Biochemist: A phenylalanine sits in a loop at the binding site of our target, a bacterial methionyl/leucyl tRNA synthetase domain-containing protein.

The target sequence is: MEVRNCKGCGRLFNYLGGPPLCPACVADLEKKFVEVKEYIRNNPQASVNQVSEDNDVSTKQIKQWIREERLAFTDDSPVGIECENCGAMIKTGRFCDACKSKLQNNLMSAIDKPKKVEPKKPVRDGERMRFLEK

The starting design, an 81-residue minibinder, is: SEIDFLTEILLIALVGYKKGEDEEDRYYEFRVIAEKYGLKITKEQFLRFLKTLKNYLKEKKSKEEIIKLLFEFYEEVKKNQ

How does the binder meet that ring?

Structural biologist: Binder helix 1 lies against it, target F95, and against the target helix carrying L103 and L107. Binder helix 4 also meets that helix, while helix 2 reaches target P19 and R94. Every structure and binding effect here is computed, and none is measured. Each round edits the parent, meaning the best design so far.

Biochemist: Rate V15→F: does it help, hurt or make no difference?

Structural biologist: It is predicted to hurt badly. In helix 1, the binder's valine rests against target E84, N85 and F95. With phenylalanine, the binder cannot be placed reliably, so there are no new contacts to read. The ring may be too large for the space. Valine stays.

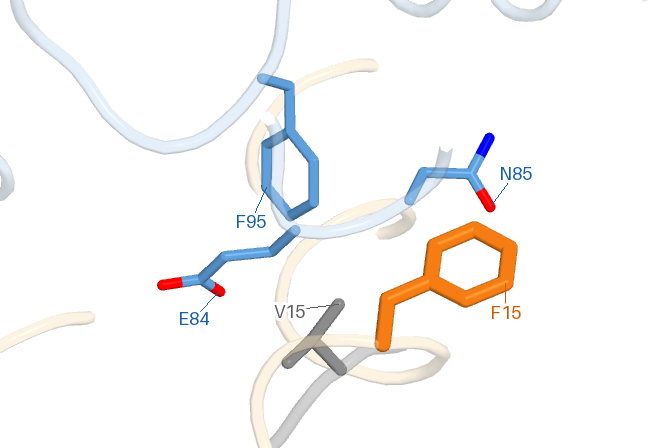
Binder V15→F, with the old side chain in gray, the new one in orange, and target E84, N85 and F95 in blue. Only one of the repeated predictions is pictured each time, with dashes for its possible hydrogen bonds; a bond that most other predictions lack is treated as absent in the text.

Biochemist: Judge the L11→M variant: does binding drop?

Structural biologist: No, predicted binding holds steady. This helix 1 leucine touches target F95, K100 and L103. Methionine keeps F95 and L103 but trades K100 for N85 and C99. One flexible hydrophobic side chain seems to stand in for another, and the parent is unchanged.

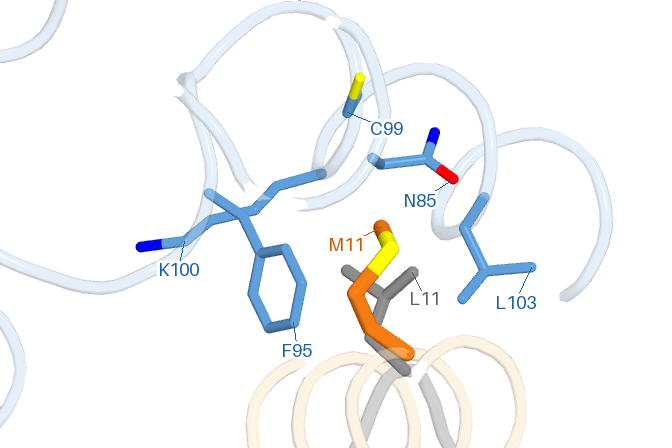
Binder L11→M among target N85, F95, C99, K100 and L103.

Biochemist: What does I12→T do to recognition of the target?

Structural biologist: Recognition is predicted to improve. The helix 1 isoleucine presses on target R94 and F95, whereas threonine only grazes them, and neighbouring binder L11 gains target C99. A smaller, more polar residue may sit better beside the charged arginine and let the helix settle. This becomes the parent.

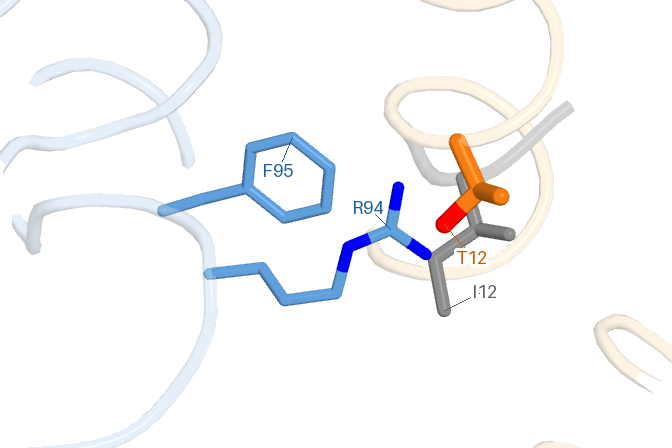
Binder I12→T beside target R94 and F95.

Biochemist: True or false: E8→T, L11→I and F71→E together make a weaker binder.

Structural biologist: True, it is predicted to be weaker. Binder position 8 loses its faint touch on target F95. Isoleucine at 11 keeps target F95 and C99 but gives up N85, K100 and L103. In helix 4, a ring lying on target L107 and I111 becomes a glutamate that hardly reaches I111. Lost hydrophobic packing is a plausible cause, though no single edit can be blamed. None is kept.

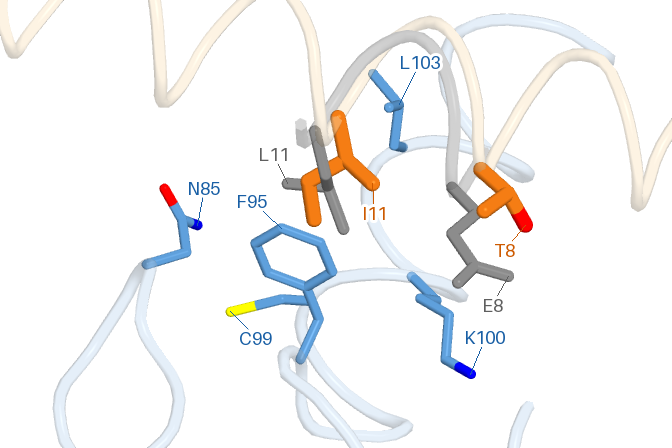
Binder L11→I and E8→T with target N85, F95, C99, K100 and L103.

Biochemist: Does R31→M render the binder less effective?

Structural biologist: No, it is predicted to be about equally effective. The helix 2 arginine only brushes target G17 and G18, and methionine finds no lasting contact, so there seems little to lose. The parent keeps arginine.

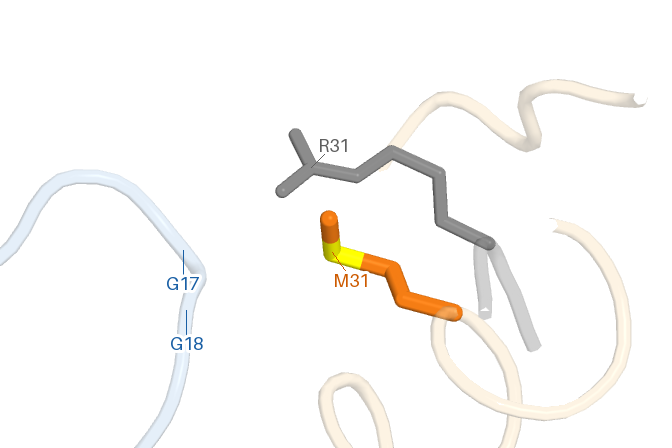
Binder R31→M near target G17 and G18.

Biochemist: How do you rate T7→V, E29→D and F71→W together?

Structural biologist: Neutral, by prediction. Valine in helix 1 covers target K100, L103 and Q104, as the similarly shaped threonine does. Aspartate in helix 2 preserves the salt bridge to target R94 and also nestles against it. Tryptophan loses the hold on target L107 and I111. Elsewhere, binder D25 and K43 gain salt bridges to target K7 and E2, while binder I3 and I67 shed some packing. Gains and losses may cancel, and the parent stands.

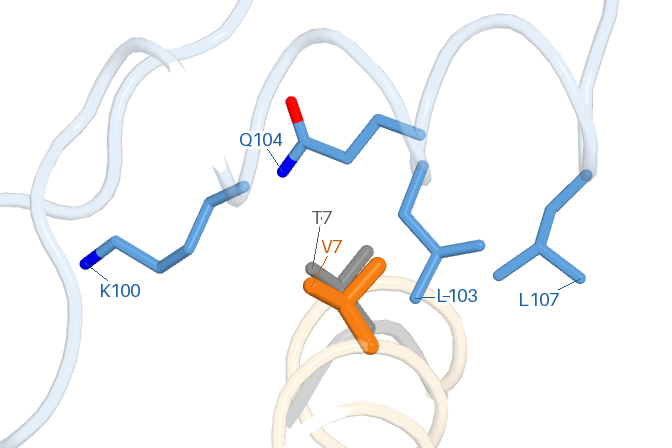
Binder T7→V with target K100, L103, Q104 and L107.

Biochemist: Judge I3→F, Y28→W and K63→E: does binding drop?

Structural biologist: No, modelled binding stays level. In the binder's opening loop, phenylalanine adds target I111 to Q104, L107 and M108. In helix 2, tryptophan extends from target G18 and P19 to P20. In helix 4, glutamate hydrogen-bonds to target N106, which lysine scarcely reaches. The contacts do not explain why these additions bring no benefit. The edits are left behind.

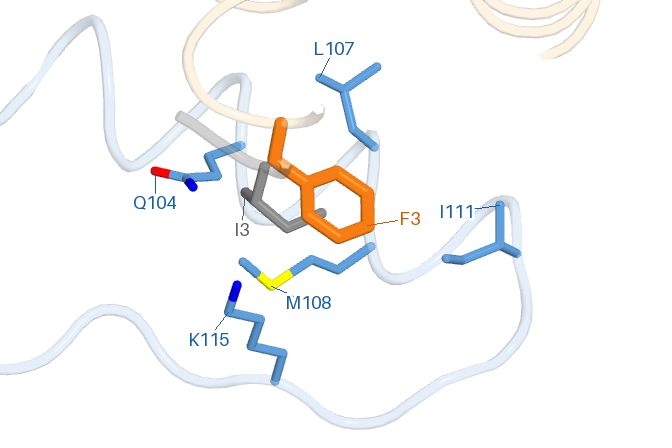
Binder I3→F with target Q104, L107, M108 and I111.

Biochemist: Help me understand how D25→E with I67→F affects recognition.

Structural biologist: Predicted recognition looks essentially the same. Neither acid at position 25 in helix 2 makes a persistent target contact. In helix 4, phenylalanine adds target L103 and A110 to the isoleucine's N106 and L107. However, binder I3 loses target L107 and binder L11 loses target C99, so the local gain may be paid for elsewhere. We keep the parent.

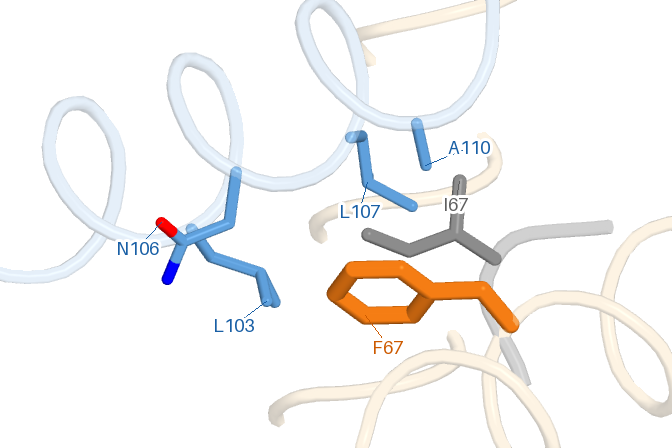
Binder I67→F against target L103, N106, L107 and A110.

Biochemist: True or false: V15→K with I67→F weakens binding.

Structural biologist: True, predicted binding weakens. The parent's valine touches target N85, while lysine lies against target E84 without a salt bridge. Phenylalanine again reaches target L103, and binder L11 again loses target C99. Since I67→F is tolerated alongside D25→E, suspicion falls on the lysine, which may be too long here. Neither edit is kept.

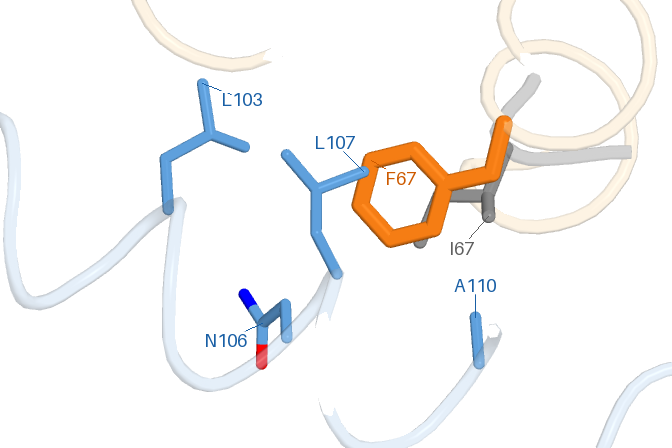
Binder I67→F with target L103, N106, L107 and A110.

Biochemist: Is the binder less effective with E8→V?

Structural biologist: No, it is expected to bind about as well. Both side chains merely skim target F95 from helix 1. Binder K36 gains a hydrogen bond to the backbone of target E68, while binder I3 and L11 lose some packing. The charge at position 8 appears to matter little, and glutamate stays.

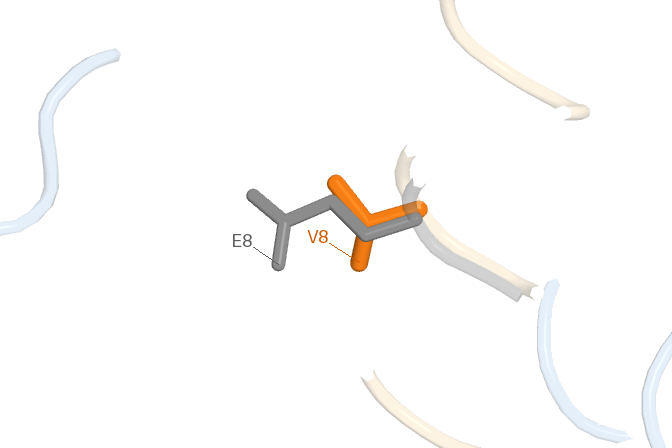
Binder E8→V, with no target residue close enough to be drawn.

Biochemist: Rate L6→E with E29→D: helpful, harmful or neutral?

Structural biologist: Helpful, the prediction says. Position 6 in helix 1 just grazes target L107 either way. The shorter acid at 29 keeps its salt bridge to target R94, fits against that arginine and adds a hydrogen bond to target Q64. Binder L70 also picks up target L107. A snugger polar fit is a tempting explanation, but E29→D also appears in a neutral combination, so the credit belongs to the pair. Both enter the parent.

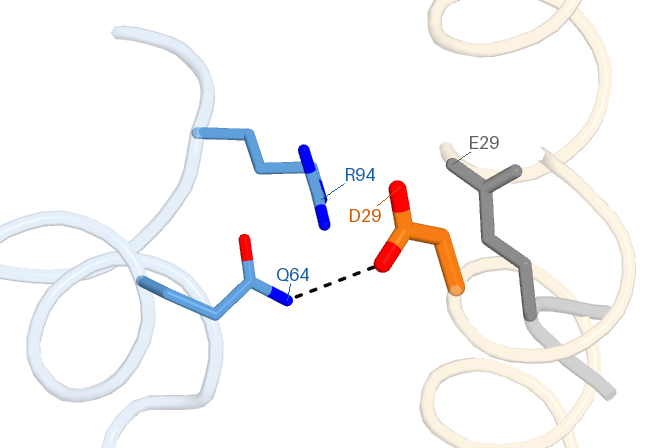
Binder E29→D with target Q64 and R94.

Biochemist: Judge Y28→Q: does binding fall?

Structural biologist: Yes, predicted binding falls sharply. Tyrosine lies on target G18 and P19. Glutamine instead hydrogen-bonds to target Y15 and the G18 backbone. The binder shifts, gaining other polar contacts but losing the packing of its T7 on target Q104 and its L70 on target L107. As tryptophan is tolerated here in combination, this glycine and proline surface probably favors a flat aromatic face. Tyrosine remains.

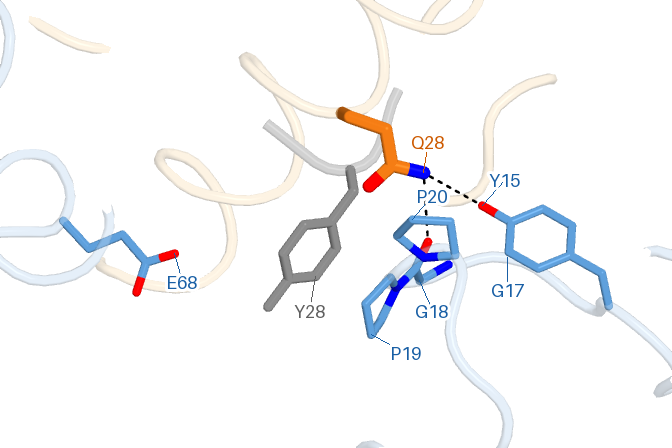
Binder Y28→Q near target Y15, G17, G18, P19 and P20.

Biochemist: What happens to recognition with I3→M, L11→F and R31→L?

Structural biologist: It is predicted to suffer greatly. In the parent, binder I3 covers target Q104, L107 and M108, binder L11 sits among target N85, F95, K100 and L103, and binder R31 hydrogen-bonds to the target G17 backbone. The variant has no dependable bound arrangement to compare. A rigid ring might crowd the site at 11, but the edits cannot be separated. All are dropped.

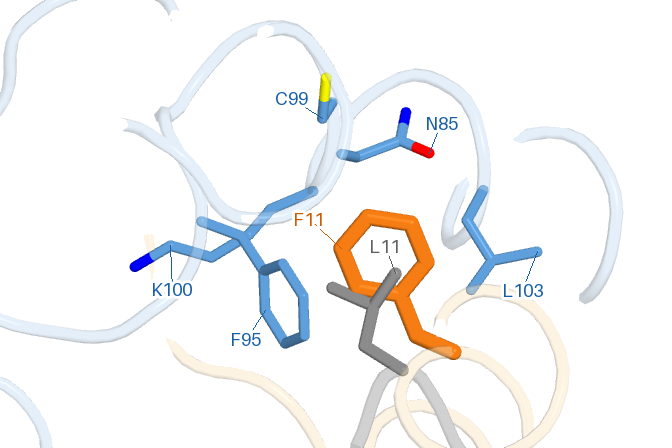
Binder L11→F with target N85, F95, C99, K100 and L103.

Biochemist: True or false: R31→F, K63→F and I67→V make a weaker binder.

Structural biologist: False, it is predicted to be stronger. Position 31 trades its hydrogen bond to target G17 for a ring resting on G18. At 63, a lysine that hardly meets target N106 becomes a ring spanning L103, N106, L107 and A110. Valine at 67 keeps target L107 and adds A110. The binder shifts, bringing its Y27 onto target Y15 and its Y28 onto target P20. Better cover of both nonpolar patches may explain the gain, though each edit's share is unknown. All three join the parent.

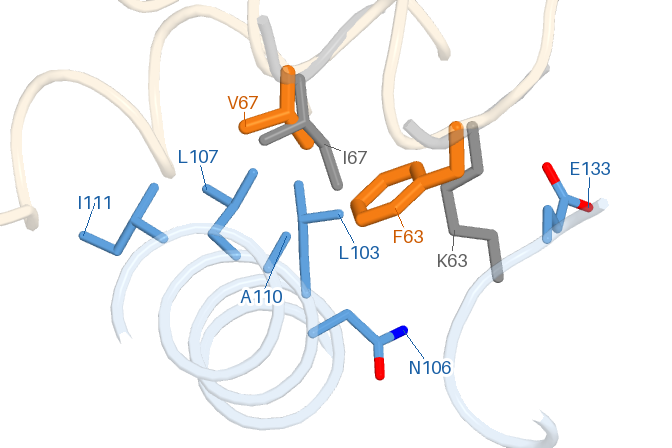
Binder K63→F and I67→V with target L103, N106, L107, A110 and I111.

Biochemist: Do Y27→L and S62→N render the binder less effective?

Structural biologist: No, computed binding is much the same. Leucine in helix 2 retains only a trace of the tyrosine's contact with target Y15, and loop position 62 has no stable partner either way. Binder T12 gains a hydrogen bond to target R94, and binder S1 and I3 exchange some contacts for target K100. The pairing of tyrosines seems dispensable, but the parent stays.

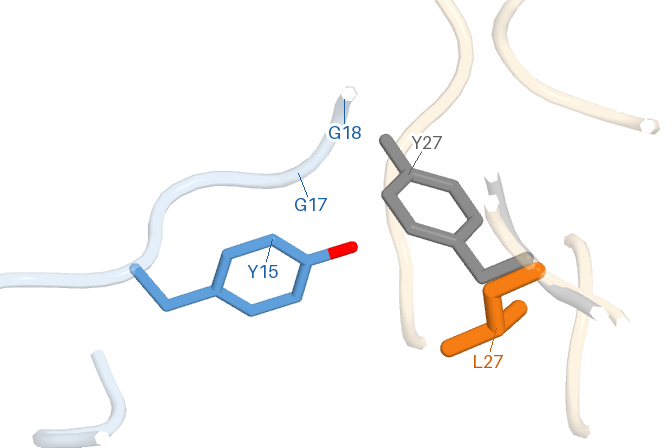
Binder Y27→L near target Y15, G17 and G18.

Biochemist: Rate T7→V, F31→R and F63→L: do they help, hurt or neither?

Structural biologist: They are predicted to hurt. Valine keeps the threonine's partners, arginine only brushes target G17 and G18, and leucine holds target N106, L107 and A110 but misses L103. Binder D4 also loses its hydrogen bond to target Q104, and binder L11 and V15 lose target N85 and E84, respectively. Because T7→V is tolerated in another combination, removing the rings is the likelier cause, though neither is isolated. The parent is retained.

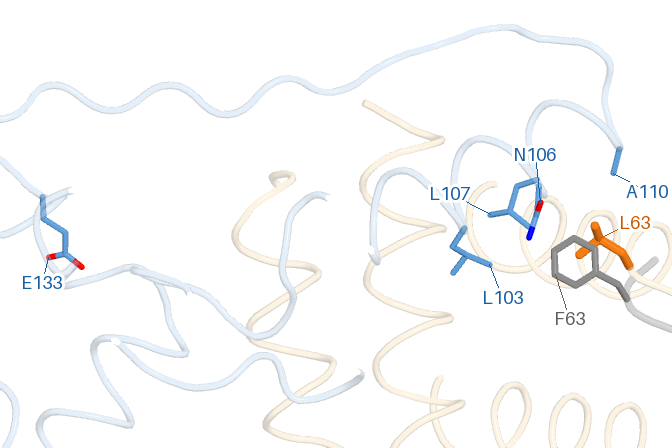
Binder F63→L with target L103, N106, L107 and A110.

Biochemist: Which design comes out best overall?

Structural biologist: The one carrying L6→E, I12→T, E29→D, R31→F, K63→F and I67→V. It is predicted to bind far better than the start, with a confidently modelled interface.

Its sequence is: SEIDFETEILLTALVGYKKGEDEEDRYYDFFVIAEKYGLKITKEQFLRFLKTLKNYLKEKKSFEEIVKLLFEFYEEVKKNQ

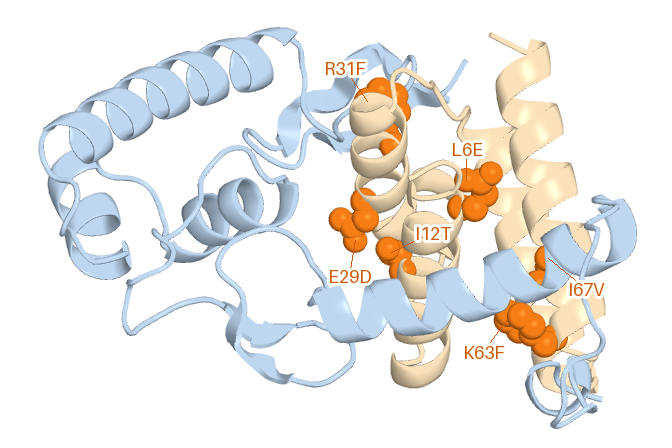
The whole final complex, with the target in pale blue, the binder in pale orange and side chains that differ from the start as orange spheres.

Biochemist: So what does this target want from a binder?

Structural biologist: Around target F95, the predictions favor modest side chains on binder helix 1: leucine or methionine at 11, threonine at 12 and valine at 15. On helix 2, they favor an aromatic ring at 28 over target G18 to P20 and, as parts of combinations, phenylalanine at 31 and aspartate at 29 facing target R94, the latter alongside glutamate at 6. Along the target helix from L103 to I111, they favor hydrophobic cover, supplied by binder I3, F63, V67, L70 and F71.

They argue against a bulky residue at binder position 15 and against exchanging the ring at 28 for a polar amide. Less certainly, since these edits come in groups, they disfavor lysine at 15, isoleucine or phenylalanine at 11, an acid at 71, and removing the rings at 31 and 63 together. A larger side chain that adds contacts does not necessarily improve predicted binding.